Our target was a TerB family tellurite resistance protein from Crocinitomicaceae.

Target sequence: MSEVKTDWSKKEFKAYLMMYAANANFFESEGEKDLIHEIVSDKTYKAIHREFDKDNDYQSIQKILHNIDKFGYDKEDLEKLIKDIQELFNADGNVDTLENNMLLALKHLLK

Starting minibinder: DAEERFRRLLESARQRLEALAPPAGSRRAPRIFEYELFKFEAFFDQLLEERRNGRISPREFERRVRRAARWFREFLRAAERD

Predicted structure:
């Protein structure tokens, strides 16, 4: 089984992860876009978004897990990432049950 | 009917993913499979509840289930090719 590798910085990885989480309910809001744009430049945002759009879920998850290992995220780092995703979901003032289910799923994946 | 087809897809997917032979010592593929199954099972259960409560119409339910099934099938094909 081929190992997926990326050459992302931590900021680029975080932007990708936020995009992946935001699309779990199949719709990205303007508030969510604004939060992601605060992490990276407009040029970088567009490049990461193009890569995300071409990836299927299997590829996306492999890239996410690769970067978690690459950057050595410990338990506290992972809790911070989950908290940042929760704040992303709160960007439009509504967190629905599908978003909560996504948060639970991500907690299982990233531990 | 979309509900029954999706139930069959989830059951078939569990069997297909369990039949995949992960590389020796690999823990990544089983984690990915567990995550994906959990995500789509939770998604499906939530949609059923929302249809039962009248929060979404039967037409909207079918639309969302069909979209999810397409994405899930794409995941399965990618996993089986890898």
């Amino acid at each position: 089984m081929s190992e997926v590798k990326t050459d992302w910085s931590k900021k680029e990885f975080k932007a990708y992860l936020m995009m992946y989480a935001a699309n779990a309910n199949f719709f990205e809001s303007e508030g969510e876009k604004d939060l992601i744009h605060e992490i990276v430049s407009d040029k970088t945002y567009k490049a990461i978004h193009r890569e995300f759009d071409k990836d299927n879920d299997y590829q996306s998850i492999q890239k996410i897990l690769h970067n978690i290992d690459k950057f050595g995220y410990d338990k506290e780092d992972l809790e911070k990432l989950i908290k940042d995703i929760q704040e992303l979901f709160n960007a439009d003032g509504n967190v629905d049950t599908l978003e909560n289910n996504m948060l639970l799923a991500l907690k299982h994946l990233l531990k | 009917d979309a509900e029954e087809r999706f139930r069959r897809l989830l059951e078939s997917a569990r069997q297909r993913l369990e039949a995949l032979a992960p590389p020796a010592g690999s823990r990544r593929a089983p984690r990915i499979f567990e995550y994906e199954l959990f995500k789509f099972e939770a998604f499906f259960d939530q949609l059923l509840e929302e249809r039962r409560n009248g929060r979404i119409s039967p037409r909207e339910f079918e639309r969302r289930v069909r979209r999810a099934a397409r994405w899930f099938r794409e995941f399965l094909r990618a996993a089986e090719r890898d």

Every structure and binding effect here was predicted by computation, not measured.

## Mutant 1

We began in the binder's helix 2 with p.Arg31Lys. The arginine hydrogen-bonded to the backbone of target Leu109. Against the starting design, our running best, the swap was predicted to leave a poorer binder. Lysine only grazed target His108 and Leu109, suggesting that positive charge could not replace arginine's reach and hydrogen bonding.

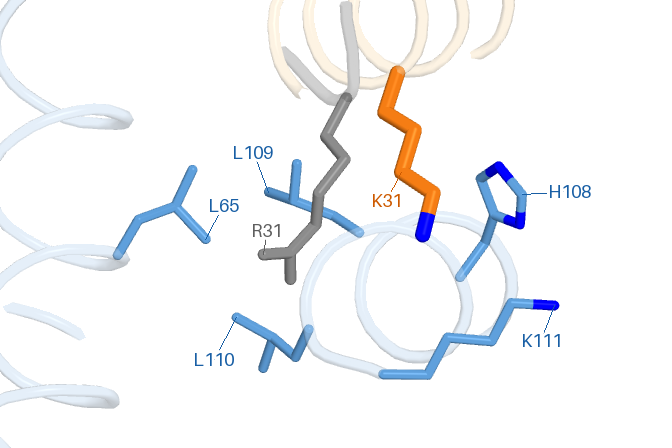
Here is p.Arg31Lys, old side chain gray and new orange, with target residues including His108 and Leu109 in blue. Here and below, any dashes link polar atoms that lie close in one sampled model; the discussion ignores those that don't recur across predictions.

## Mutant 2

Next, p.Arg31His replaced that same backbone-binding arginine. Versus the running best, this was predicted to be much the weaker binder. The complex could not be modelled reliably, though histidine, shorter and mostly neutral, plausibly missed the bond.

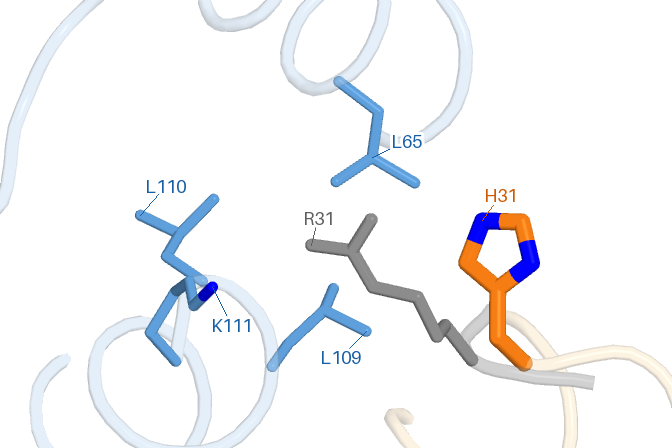
The p.Arg31His swap, with target Leu109 and Lys111.

## Mutant 3

Then came p.Glu36Lys with p.Arg67Lys. Binder Glu36, in helix 2, lay against the like-charged target Asp57, while Arg67, in helix 3, touched target Phe26. With both swaps, predicted binding appeared greatly diminished. You might have expected charge reversal to help, and no trustworthy structure emerged to explain the loss.

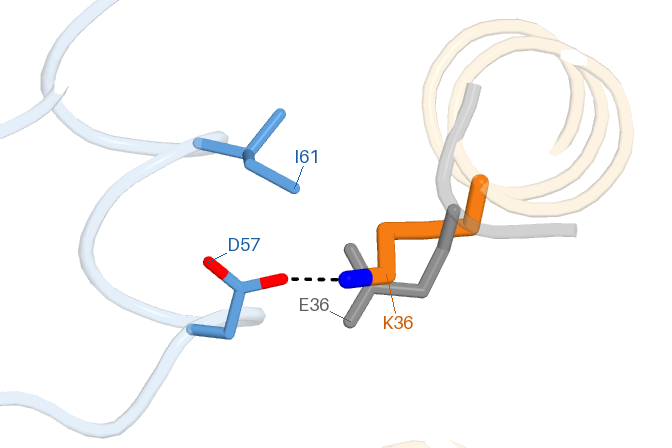
The p.Glu36Lys swap, with target Asp57 and Ile61.

## Mutant 4

In helix 2, p.Tyr35Val accompanied p.Gln46Leu. The tyrosine hydrogen-bonded to target Tyr20 and nestled against Ile61, Ala105 and Leu109; the glutamine touched target Thr97 and Leu98. Predicted affinity went sharply down. The binder's placement became uncertain, so blaming the lost aromatic ring remained a guess.

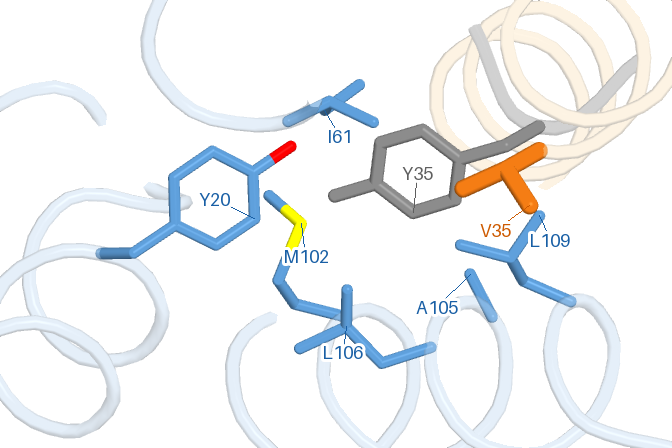
The p.Tyr35Val swap, with target Tyr20, Ile61 and Leu109.

## Mutant 5

Over in helix 3, p.Trp71Ile replaced a tryptophan resting on target Phe26. This yielded a tighter predicted binder and became the running best. Isoleucine kept that contact, and binder Asp82 gained hydrogen bonds to target Ser2. Perhaps the smaller hydrophobic side chain let the binder settle more comfortably.

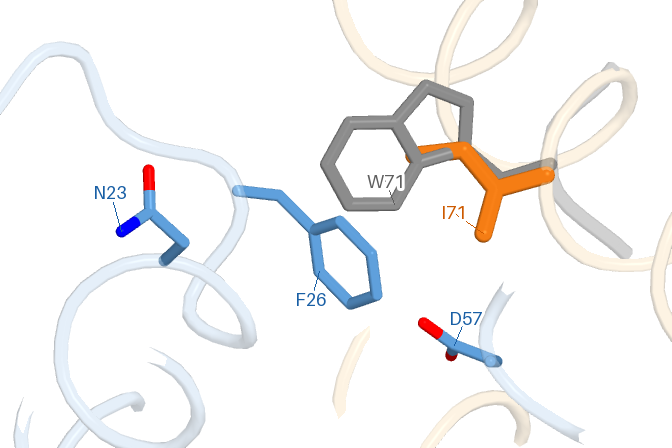
The p.Trp71Ile swap, with target Asn23, Phe26 and Asp57.

## Mutant 6

One turn away, p.Ala68Leu enlarged a residue with no lasting target contact. Following the swap, modelled binding was essentially unaltered, so alanine stayed. Leucine reached target Phe26, but binder Phe40 and Phe43 lost touch with that ring, apparently an even trade.

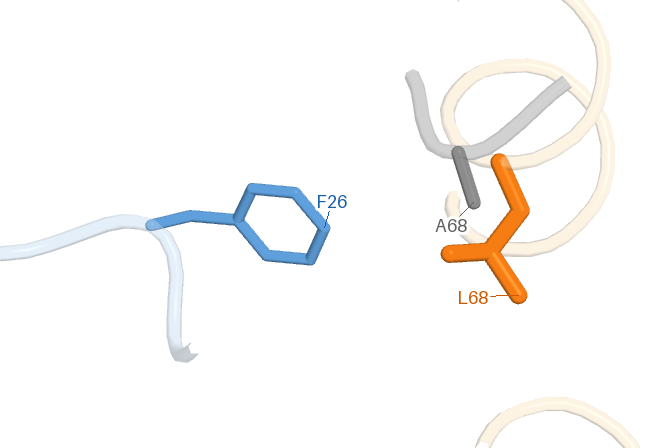
The p.Ala68Leu swap, with target Phe26.

## Mutant 7

What about p.Phe43Gln? This helix 2 phenylalanine leaned on target Phe26 and Leu98. Against the running best, the prediction was a poorer binder. Glutamine kept both neighbours and hydrogen-bonded to the backbone of target Ala24, but that probably could not repay burying a polar group in a greasy patch.

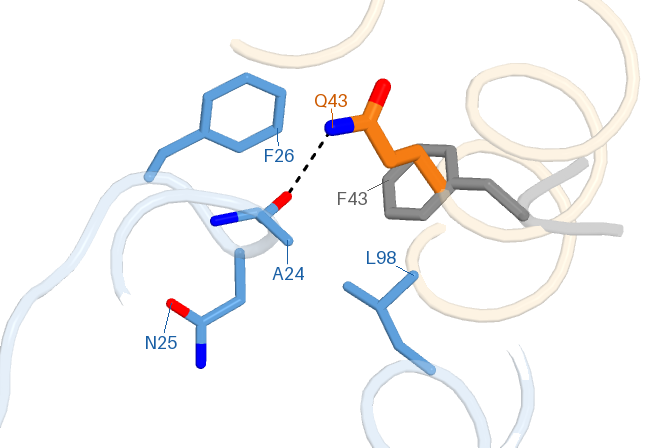
The p.Phe43Gln swap, with target Ala24, Phe26 and Leu98.

## Mutant 8

With p.Tyr35Phe, the binder gave up the hydroxyl that bonded to target Tyr20. Versus the running best, this was computed to be the weaker binder. The ring retained its packing, which pointed to the missing hydrogen bond, although binder Asp82 also lost its bonds to target Ser2.

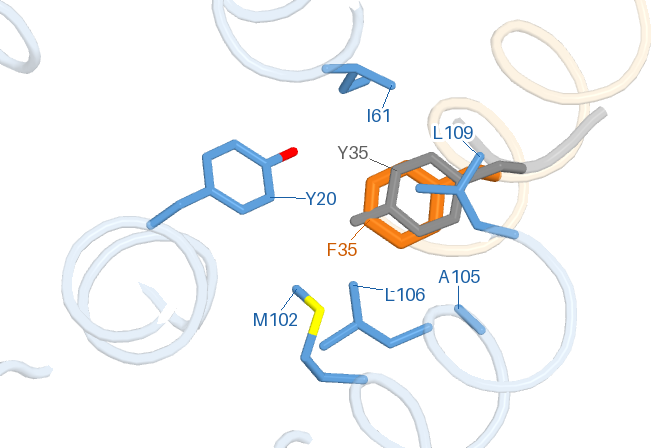
The p.Tyr35Phe swap, with target Tyr20, Ile61 and Met102.

## Mutant 9

Here p.Glu36Asp joined p.Arg64Tyr. The glutamate sat against target Asp57, and the helix 3 arginine against target Phe27. In their presence, predicted binding appeared diminished. Aspartate touched target Ile61 while remaining near the negative Asp57, and tyrosine kept the Phe27 contact. Nothing there clearly explained the drop.

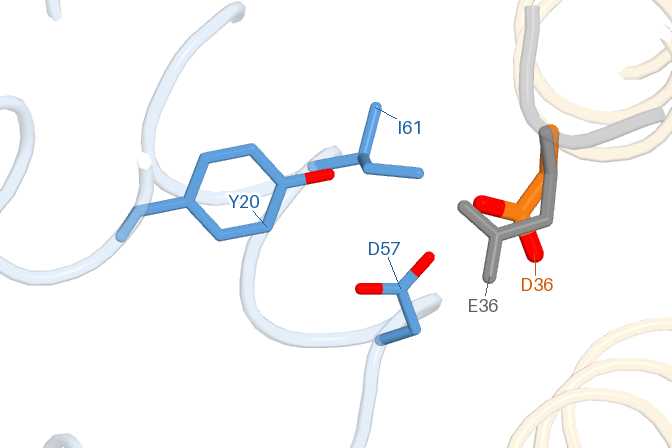
The p.Glu36Asp swap, with target Tyr20, Asp57 and Ile61.

## Mutant 10

The lone swap p.Glu36Met removed the binder's negative charge beside target Asp57. Predicted affinity went down, even though methionine lay against target Asp57 and Ile61. Evidently the apparent repulsion was not the whole story; the contacts left glutamate's advantage unexplained.

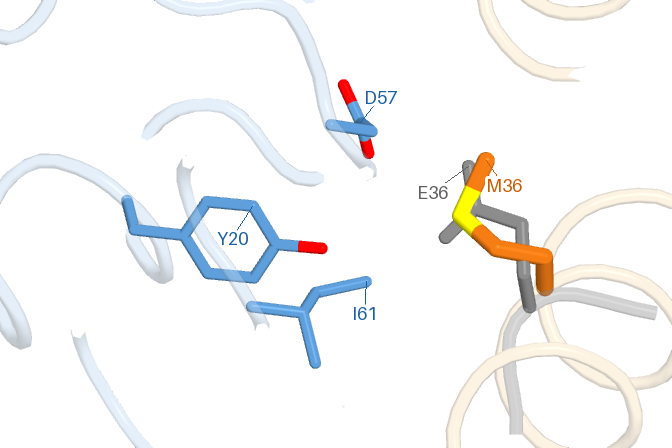
The p.Glu36Met swap, with target Tyr20, Asp57 and Ile61.

## Mutant 11

Now p.Arg28Glu came with p.Tyr35Phe. Binder Arg28, in helix 2, formed a salt bridge with target Asp69 and bonded to the Leu65 backbone; the tyrosine bonded to target Tyr20. The pair yielded a looser predicted binder. Both positions kept their packing but lost those polar links, and either loss could have contributed.

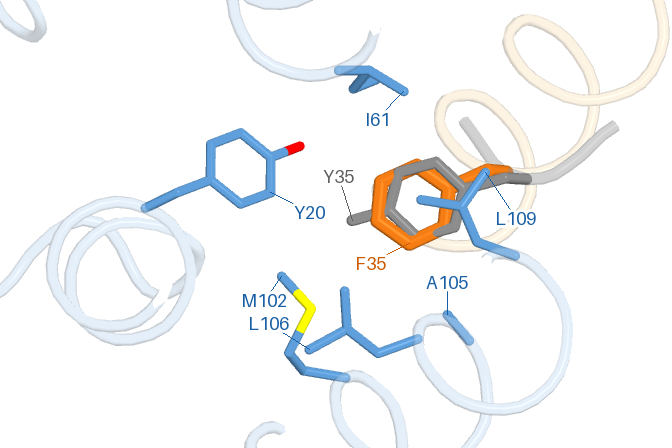
The p.Tyr35Phe swap, with target Tyr20, Ala105 and Leu109.

## Mutant 12

In p.Arg31Glu, an acid replaced the arginine then bonding to the backbone of target Leu109 and Lys111. Following this swap, computed binding was greatly reduced. Glutamate found no stable partner. Like lysine and histidine, it probably could not reproduce arginine's long-reaching hydrogen bonds to carbonyls at the target helix's end.

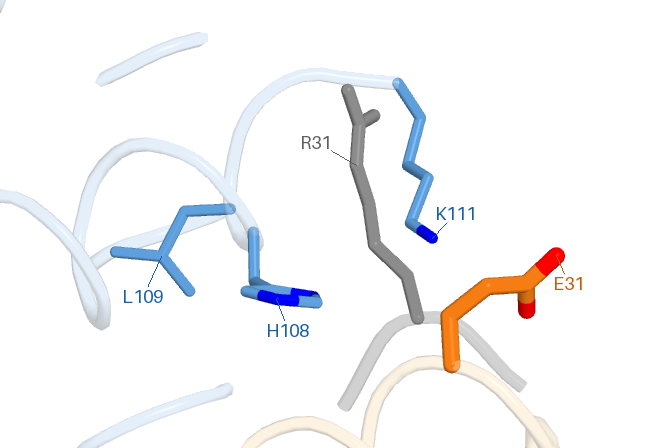
The p.Arg31Glu swap, with target His108, Leu109 and Lys111.

## Mutant 13

Further along helix 2, p.Phe38Tyr added a hydroxyl to a ring touching target Leu104, Ala105 and His108. Against the running best, predicted binding was about unchanged, and phenylalanine stayed. Tyrosine held only target Ala105, suggesting some slack in this packing.

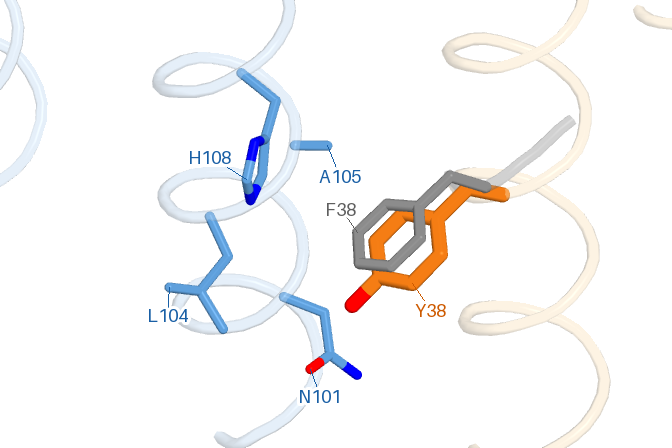
The p.Phe38Tyr swap, with target Leu104, Ala105 and His108.

## Mutant 14

Also in helix 2, p.Ala29Arg arrived with p.Gln46Gly. The alanine brushed target Met1, and the glutamine rested on target Thr97 and Leu98. Versus the running best, this was the stronger predicted binder, and both swaps were carried forward. Neither new residue made much contact, but binder Glu50 now hydrogen-bonded to target Thr97, and the binder's Ala42 backbone to target Asn101. Glycine may have allowed a closer approach, though neither swap was tested alone.

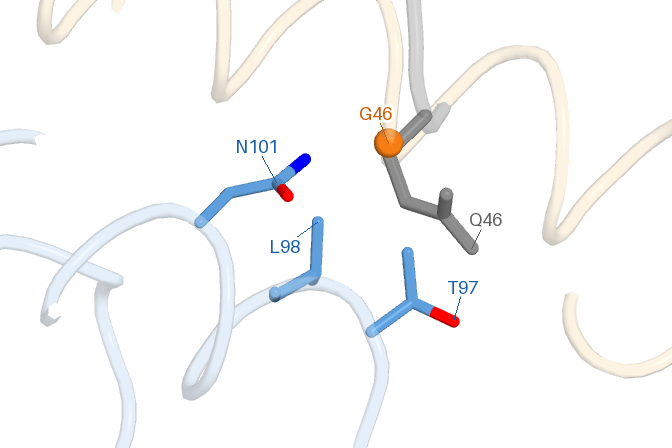
The p.Gln46Gly swap, with target Thr97, Leu98 and Asn101.

## Mutant 15

Back in helix 3, p.Phe75Ile replaced a ring lying across target Asp57 and Tyr58. With isoleucine there, modelled binding appeared severely diminished. The Tyr58 contact vanished, along with some packing elsewhere. A branched side chain presumably could not cover the same surface as the flat ring.

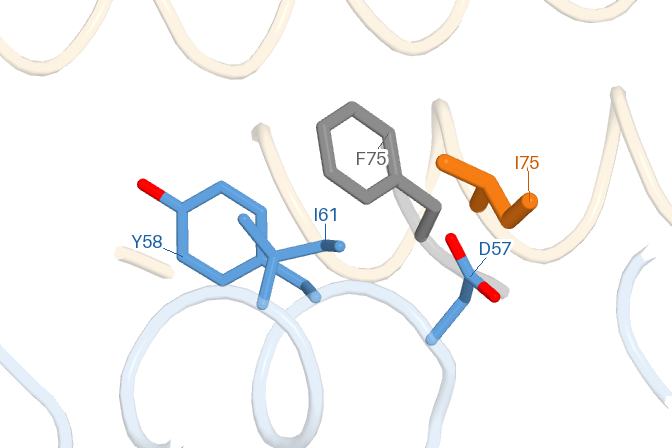
The p.Phe75Ile swap, with target Asp57, Tyr58 and Ile61.

## Mutant 16

This mutant combined p.Arg28Lys and p.Tyr35Phe. The arginine touched target Met1 and Leu65 and paired with Asp69; the tyrosine still bonded to target Tyr20. Predicted affinity fell steeply. Lysine made no persistent contact, and phenylalanine packed without the hydrogen bond. Losing both anchors probably hurt, despite the preserved charge.

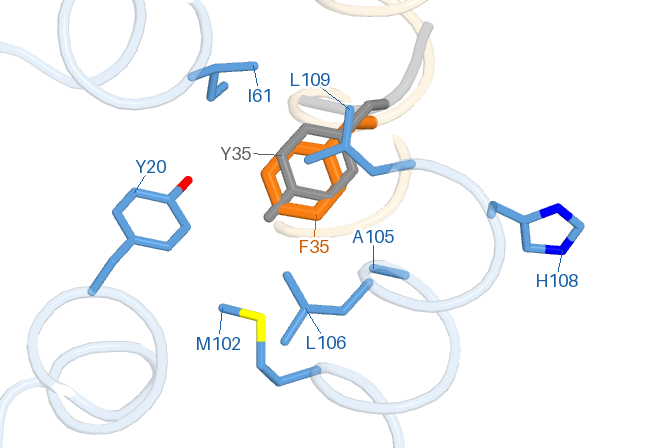
The p.Tyr35Phe swap, with target Tyr20, Ile61 and Leu106.

## Mutant 17

Then p.Arg67Lys returned alone, replacing the arginine against target Phe26. It yielded a binder predicted to roughly match the running best, and was not kept. Lysine preserved the contact, probably through its similar hydrocarbon stem. That cast suspicion on p.Glu36Lys in mutant 3, although the background had since changed.

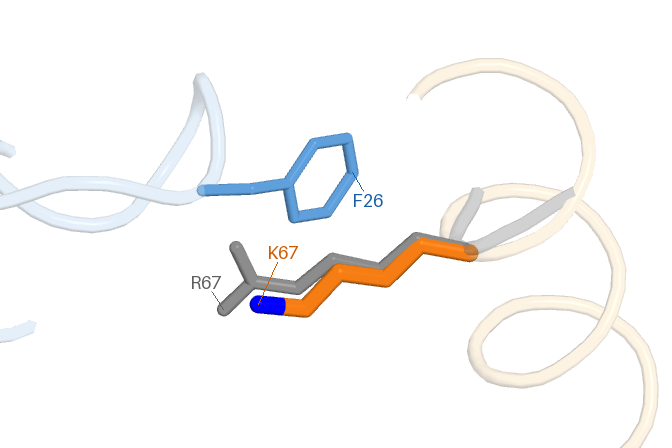
The p.Arg67Lys swap, with target Phe26.

## Mutant 18

In helix 2, p.Ala42Leu enlarged an alanine that touched target Asn101 and bonded to it through the binder backbone. Following the swap, predicted binding was enhanced, making this the running best. Leucine kept those interactions and reached target Ala105, plausibly filling spare room along that helix. Binder Arg29 also settled against target Tyr58.

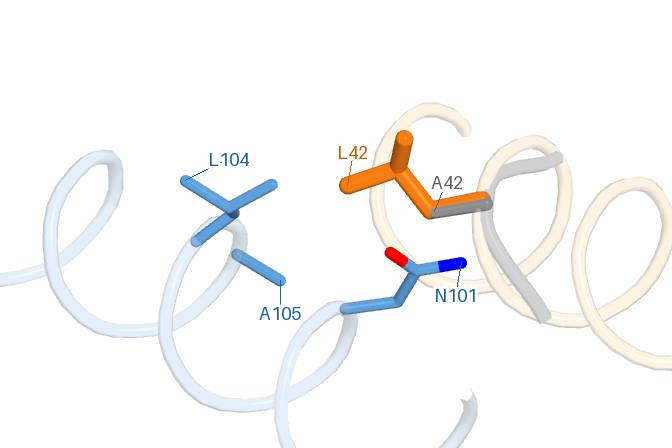
The p.Ala42Leu swap, with target Asn101, Leu104 and Ala105.

## What the predictions favored

The overall best design carried p.Ala29Arg, p.Ala42Leu, p.Gln46Gly and p.Trp71Ile, and was predicted to bind far better than the start, with a confidently modelled interface.

Final sequence: DAEERFRRLLESARQRLEALAPPAGSRRRPRIFEYELFKFELFFDGLLEERRNGRISPREFERRVRRAARIFREFLRAAERD

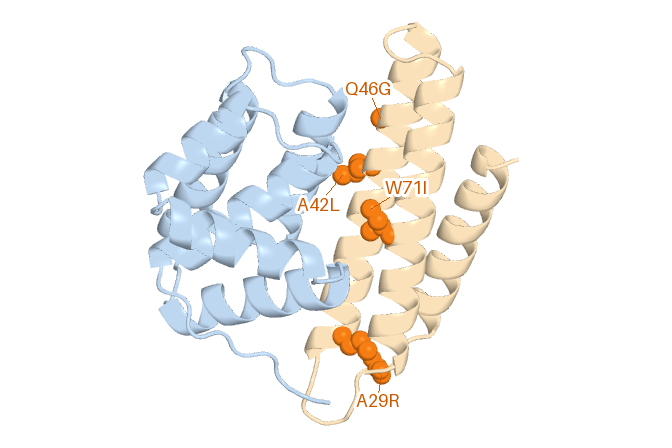
The whole final complex, with the target pale blue, the binder pale orange and changed side chains as orange spheres.

So what did this target want? On binder helix 2, the predictions favored specific polar anchors: Arg31 reaching the target's Leu109 backbone, and Tyr35 offering its hydroxyl to target Tyr20. Binder Arg28 and Lys39 formed salt bridges with target Asp69 and Asp57 respectively, though the former was never swapped alone and the latter never at all.

Around those anchors, shape seemed to matter. The predictions favored binder Phe43 and Ile71 against target Phe26, binder Phe75 against target Tyr58, and binder Leu42 against target Asn101 and Ala105. The binder's Arg29 and Gly46 were favored as a pair, while positions 38, 67 and 68 tolerated the swaps tried.

Finally, the predictions argued against replacing binder Arg31, even with lysine, stripping Tyr35 of its hydroxyl, or giving up the rings at 43 and 75. They also favored leaving binder Glu36 alone, however awkward it looked beside target Asp57.